Designing a minibinder against pneumococcal N-acetylneuraminate lyase

The site's most distinctive residue was a loop arginine, standing beside a run of strands flanked by helices. It belonged to the target, N-acetylneuraminate lyase from Streptococcus pneumoniae. Every structure here was computed, and each effect on binding came from calculation rather than experiment.

Target sequence: MTPSLYTEMLKNPRVIGVKNSSMPVQDIQTFVSLGGEDHIVFNGPDEQFLGGRLMGARAGIGGTYGAMPELFLKLNQLIADKDLETARELQYAINAIIGKLTSVHGNMYGVIKEVLKINEGLTIGSVRSPLTPVTEEDRPVVEEAAALIRETKERFL

Starting minibinder: GDDSDFYLAVPDEDDEEFDVDDFILADAPDPEAEALDGDGRIRFRLVPLDPDSEEVRELLRDR

Here is the predicted structure of the unmutated complex.
């Protein structure tokens, strides 16, 4: 059903490709085979960016990239350079950070804003307010995530 | 939809042309995604790959 629908959608020249948010990484391969080189498959799950790229995703759309864009760019460079052992180590470190970011009670994007404020000094006005602001309960986790990002940058950048 | 596993990427008609040869990283939470390691911002919409969606039906008609 989904593969045949995608094949029909590809006949529309406005379709660039597809974002795959499913966890079975083989779905990436399926879409790559259907779309060929003229279309792009975006890896959705940040936690398996390495796997999606190896299956043929040429791009990513991720909810956690904003917290640590340099780490994802480095991960992508390591994959392109075929340094897959280092890429795996970095993916594991990124996954630890994601685990912190997703463990909060509040909205993850509000947490990412606080992490950027801590690490980069960014004071973003009202770009987009979270529905649930960062709570005092979540503050230790925010600080741990911010620290883990800085430590990971020291290790890999 | 936040229930869908698969989303079509479709460029905004008012935006710059998308170059599939560039590697792109984009933030996920908004319908307008941004490329992080391309030469500029790339604007496209994420449309649930759902046969019951009005936008999917429109895209099918225009193919």
């Amino acid at each position: 059903m989904t593969p045949s629908l995608y094949t029909e959608m590809l006949k529309n020249p406005r379709v660039i490709g597809v974002k795959n948010s499913s966890m079975p990484v083989q779905d990436i391969q399926t879409f790559v085979s259907l779309g060929g080189e003229d279309h792009i498959v975006f890896n959705g799950p940040d936690e398996q960016f390495l796997g999606g790229r190896l299956m043929g995703a040429r791009a990513g759309i991720g909810g956690t990239y904003g917290a640590m864009p340099e780490l994802f760019l480095k991960l992508n460079q390591l994959i392109a350079d075929k340094d897959l052992e280092t890429a795996r180590e970095l993916q594991y470190a990124i996954n630890a950070i994601i685990g912190k970011l997703t463990s909060v009670h509040g909205n993850m994007y509000g947490v990412i804003k606080e992490v950027l404020k801590i690490n980069e000094g960014l004071t973003i006005g009202s770009v987009r307010s979270p529905l649930t602001p960062v709570t005092e309960e979540d503050r230790p986790v925010v600080e741990e995530a911010a620290a883990l990002i800085r430590e990971t940058k020291e290790r890999f950048l | 939809g936040d229930d869908s596993d698969f989303y079509l990427a479709v460029p905004d008609e008012d935006d710059e042309e998308f170059d599939v040869d560039d590697f792109i990283l984009a933030d996920a939470p908004d319908p307008e995604a941004e490329a992080l390691d391309g030469d500029g911002r790339i604007r496209f919409r994420l449309v649930p790959l759902d046969p019951d969606s009005e936008e999917v039906r429109e895209l099918l008609r225009d193919r």

Each round made several swaps in the binder's best version so far, the parent sequence. Residues are the binder's unless marked as the target's.

Round 1. The way I see it, A to S at position 9, D to Y at 22 and A to H at 28 were a predicted loss for binding. A9 had hydrogen-bonded to the backbone of target I16 and G17 and touched target F42, a greasy setting that may not suit serine. The variant could not be placed reliably, leaving the cause open.

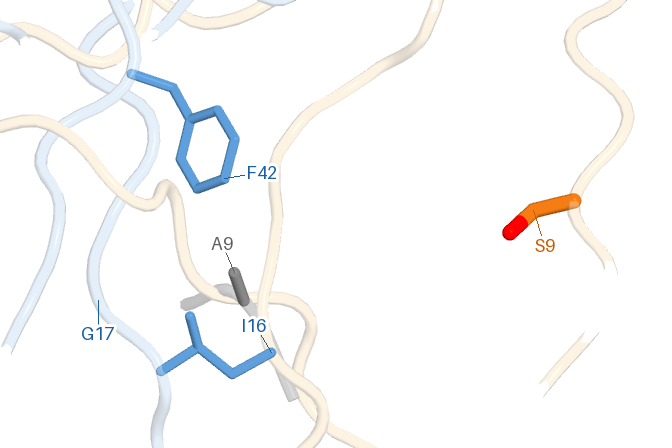
A to S at position 9 on the earlier pose, near target I16, G17 and F42, with the old side chain gray, the new orange and the target blue. Here and below, any dashes link polar atoms that lie close in one sampled model; only those that persist from model to model count as bonds in the text.

Round 2. Applied to the parent sequence, L to F at position 8, D to N at 37 and L to V at 59 disfavored binding in the model. Both leucines had rested on target M9, so resizing them may have spoiled that fit; D37 had no lasting contact. No trustworthy pose emerged.

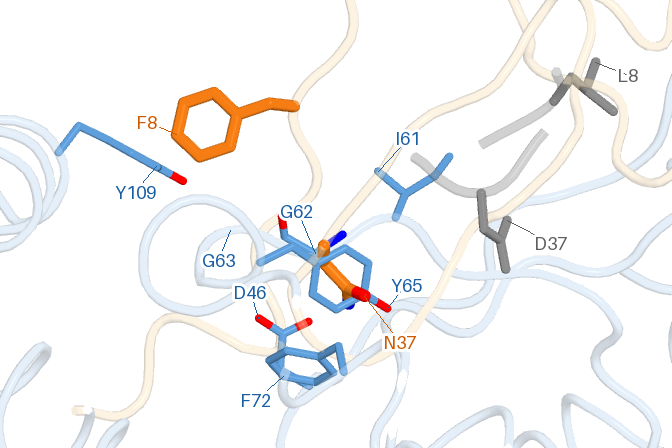
L to F at position 8 and D to N at 37 on the earlier pose, with target I61, Y65, F72 and Y109.

Round 3. S to A at position 4, P to L at 11 and D to G at 22: predicted binding improved, and all three were kept. L11 retained proline's contacts with target R14 and I16 and added a backbone hydrogen bond to that arginine, plausibly because leucine has the amide hydrogen proline lacks. A4 and G22 only grazed the target.

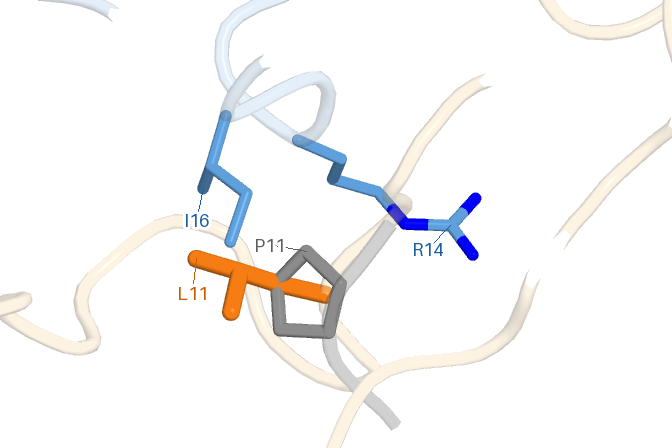
P to L at position 11, beside target R14 and I16.

Round 4. When Y to K at position 7 and F to K at 23 went in, predicted affinity fell sharply. Y7 had lain against target K19, where another lysine could be repelled, and F23 against target A59. Without a dependable pose, neither swap could be singled out.

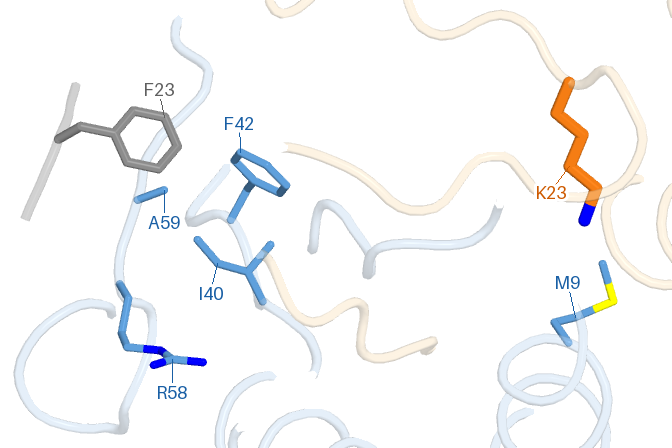
F to K at position 23 on the earlier pose, near target I40, F42, R58 and A59.

Round 5. To my eye, F to Q at position 23 and L to F at 59 were a non-event for predicted binding, and were dropped. Q23 traded packing on target A59 for a backbone bond to target G60. F59 stayed on target M9 but lost a hydrogen bond to target N12. Gains and losses may have cancelled.

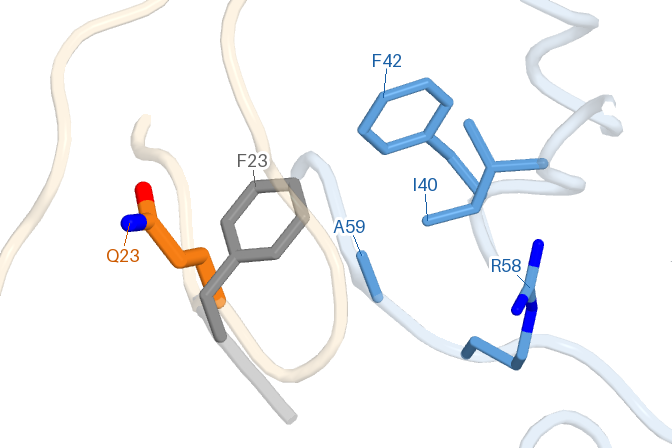
F to Q at position 23, with target I40, F42, R58 and A59.

Round 6. Made in the parent sequence, V to M at position 10 and V to L at 20 disfavored predicted binding. M10 moved from target R14 to target V15, and L11 lost some of its hold on the arginine, a possible cause. In its loop, L20 stayed on target I40 and reached target D38.

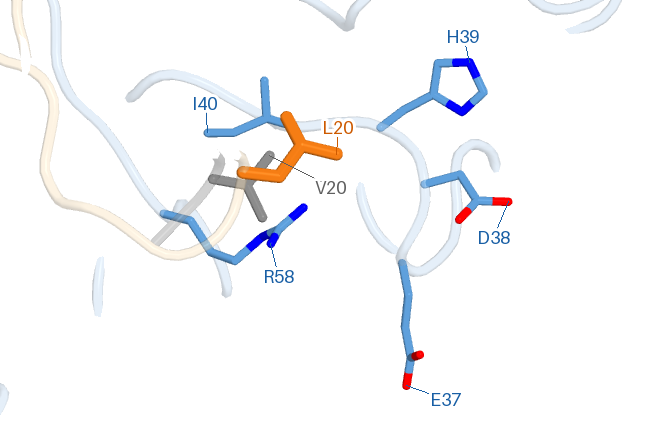
V to L at position 20, near target D38, I40 and R58.

Round 7. E to I at position 13, A to R at 28 and V to I at 56: computed binding deteriorated badly. I56 still touched target M9, but R28 found no steady partner where alanine had brushed target G62. The binder shifted, pulling F18 off target I16 and F23 off target A59. The contacts did not reveal the trigger.

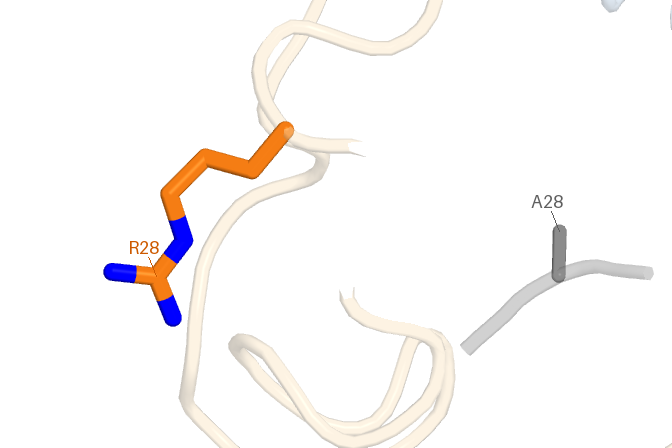
A to R at position 28, with the old binder laid onto the new pose and no target residue close enough to draw.

Round 8. With F to V at position 18 and I to L at 24, modelled affinity dropped steeply. Position 18 lost its packing on target I16. Position 24 moved from near target G60 to pair with target I16 and G17, originally A9's partners. I suspect these modest hydrophobic changes disturbed how the strands lined up.

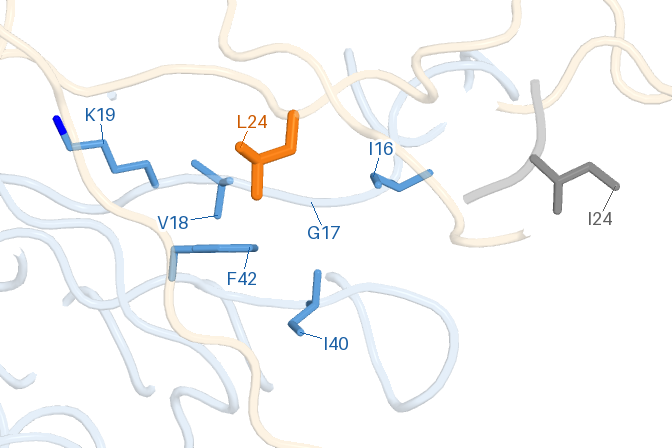
I to L at position 24, with the old binder laid onto the new pose, near target I16, G17, V18 and F42.

Round 9. As I read it, L to Y at position 8, V to E at 10 and L to F at 60 were a large predicted loss. L8 had packed against target Y6 and M9, V10 against target R14, and L60 against target L5, E8 and M9. No reliable pose resulted, as with the earlier aromatic at position 8, hinting at limited room there.

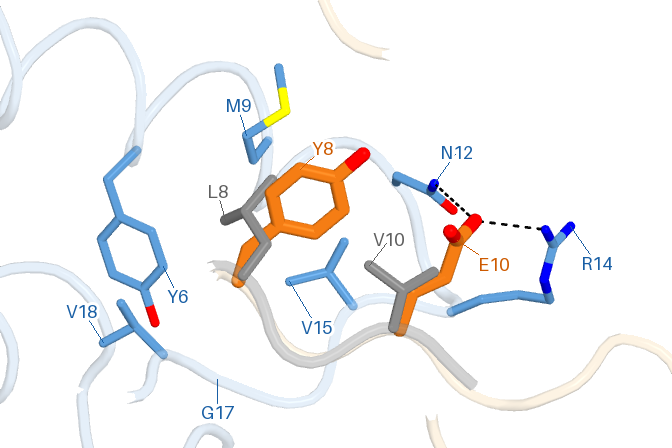
L to Y at position 8 and V to E at 10, with target Y6, M9 and R14.

Round 10. Applied together, V to L at position 20, F to Q at 23 and A to Q at 26 favored predicted binding and were carried forward. Alanine had scarcely reached the target, whereas Q26 hydrogen-bonded to the backbone of target G63 and G66, a natural job for an amide. L20 packed on target I40 and F42, Q23 paired with target G60, and G22 gained bonds to target R58 and N76. Q26 was the only untried swap, though the combination may have mattered.

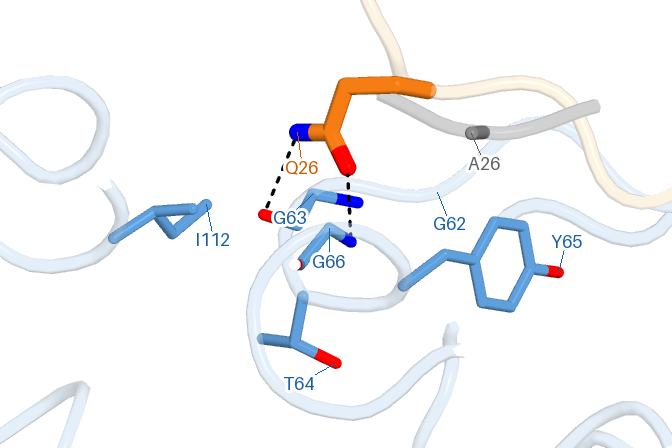
A to Q at position 26, beside target G62, G63, Y65 and G66.

Round 11. F to E at position 6, P to Y at 29 and D to Q at 50: predicted binding deteriorated severely. F6 had nestled among target T2, N20, S22, D27 and F31. E6 lost most of that and put a negative charge near target D27, probably a costly exchange. Position 29 also lost its packing on target Y109, while position 50 stayed marginal.

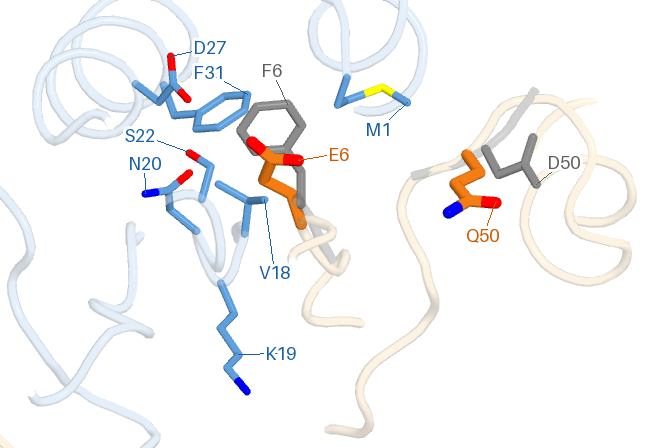
F to E at position 6 and D to Q at 50, with target N20, S22, D27 and F31.

Round 12. Once A to I at position 4, Q to K at 23 and L to H at 49 were introduced, computed affinity fell a long way. The more polar H49 left target L5 and Y6 for target M1, and F6 lost target T2 and S22. K23 kept its backbone bond and I4 made little contact, so I suspect the disturbed hydrophobic patch.

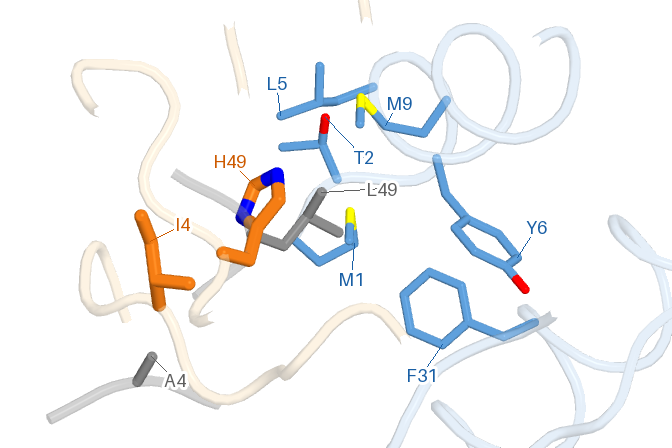
L to H at position 49 and A to I at 4, near target M1, T2, L5 and Y6.

Round 13. In my view, R to Y at position 45 and L to H at 46 were a heavy loss for predicted binding. Y45 removed a like-charge approach to target R14, but H46 gave up leucine's packing on target K19 and I61, and F44 came off target I16. The lost packing probably outweighed any charge relief.

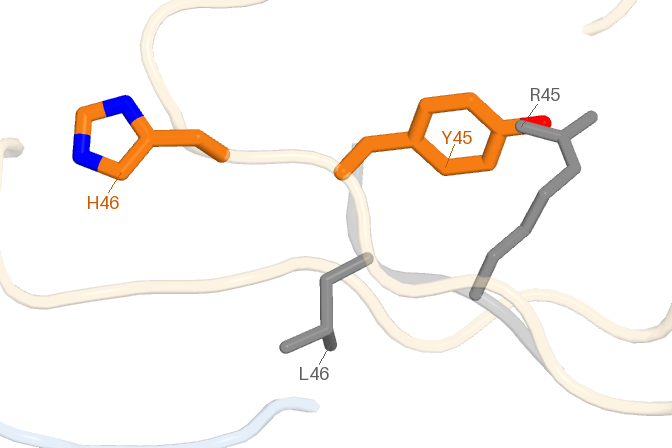
L to H at position 46 and R to Y at 45, with the old binder laid onto the new pose and no target residue within drawing range.

Round 14. On the parent sequence, F to Y at position 6, L to G at 20 and R to I at 63 disfavored modelled binding. Y6 kept most ring contacts and hydrogen-bonded to target D27. However, G20 had no side chain for target I40 and F42, and I63 could not keep the salt bridge to target E8. Either loss could have masked a harmless tyrosine.

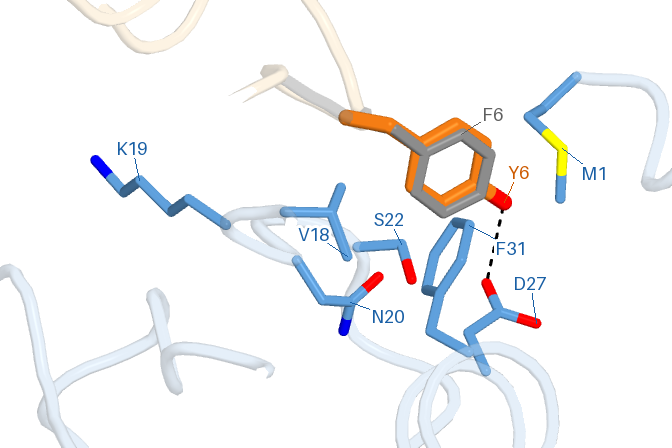
F to Y at position 6, among target N20, S22, D27 and F31.

Round 15. A to V at position 33 and D to E at 62: predicted binding improved, and both were kept. D62, in the binder's helix, had only skimmed target N12. One methylene longer, E62 hydrogen-bonded to it and formed a salt bridge with target R14. Since V33 lost alanine's contact with target Y109, the glutamate seemed the likelier contributor.

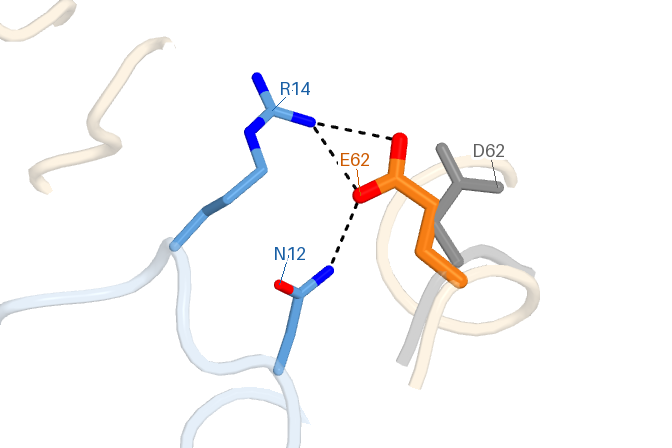
D to E at position 62, beside target N12 and R14.

Round 16. When D to A at position 27 and L to M at 49 went into the binder, expected affinity fell sharply. D27 had formed a salt bridge with target K19 and backbone bonds to target G62 and Y109, all lost with alanine. M49 kept target L5 and Y6 and added target F31.

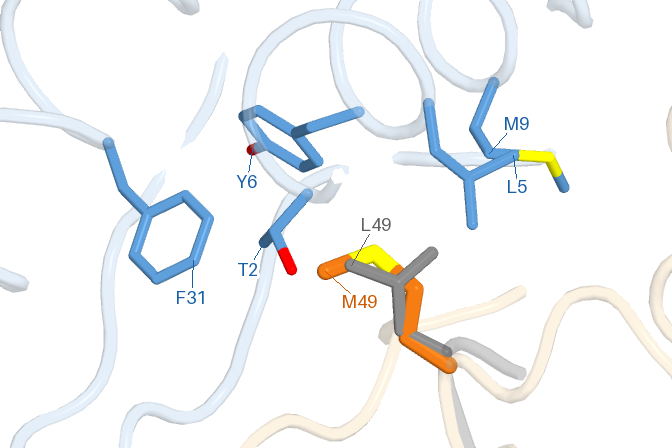
L to M at position 49, with target L5, Y6 and F31.

Round 17. The way I see it, L to M at position 49, R to Q at 57 and R to Q at 63 left predicted binding about unchanged, and none was kept. M49 packed as in round 16, pointing to the missing D27 as that round's problem. Position 57 stayed clear of the target, and Q63 lost the salt bridge to target E8 without evident net cost.

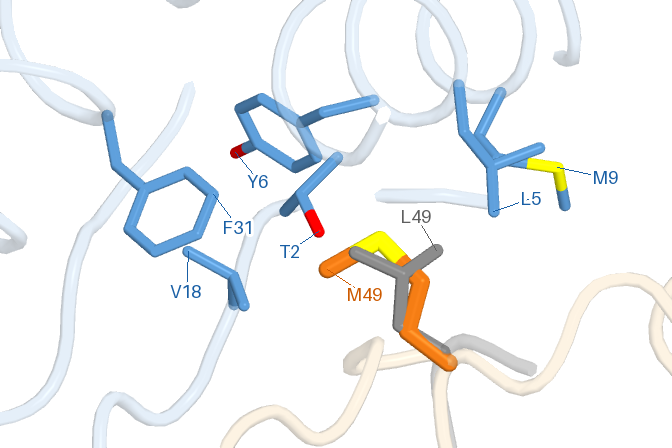
L to M at position 49, near target L5, Y6, M9 and F31.

The best design came from round 15 and also carried the swaps from rounds 3 and 10. Its interface was confidently modelled, and its predicted binding was far better than the starting design's.

Final sequence: GDDADFYLAVLDEDDEEFDLDGQILQDAPDPEVEALDGDGRIRFRLVPLDPDSEEVRELLRER

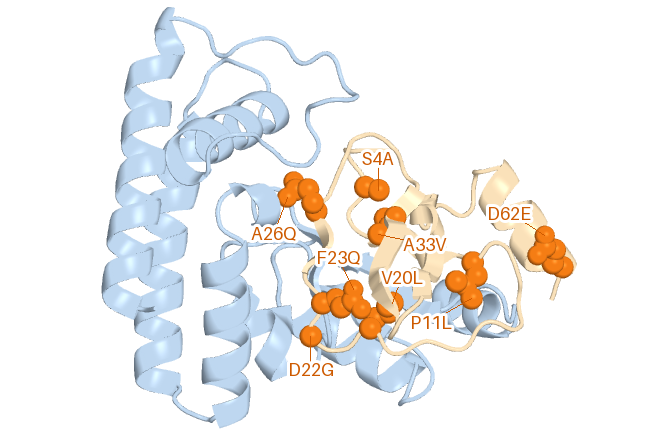
The final complex, with the target pale blue, the binder pale orange and side chains that differ from the start as orange spheres.

Because swaps came in groups, individual preferences remained inferences. The predictions favored backbone pairing on two fronts: positions 5 to 11 along target R14 to S22, and positions 22 to 27 along target R58 to G62. Around these they favored hydrophobic packing, with an aromatic at 6 by target F31, leucines at 8, 59 and 60 on target M9, and leucine or methionine at 49. L11, F18, L20, F44 and L46 covered target I16, F42 and I61, while I24 finished against target F49, Y65 and F72.

The favored polar groups each had a partner in reach: glutamine at 26 for the backbone of target G63 to G66, aspartate at 27 for target K19, and glutamate at 62 for target N12 and R14. The predictions argued against aromatics at 8, an acid at 6, lysine at 7 or 23, histidine at 46 or 49, and stripping back the side chains at 18, 20 or 27.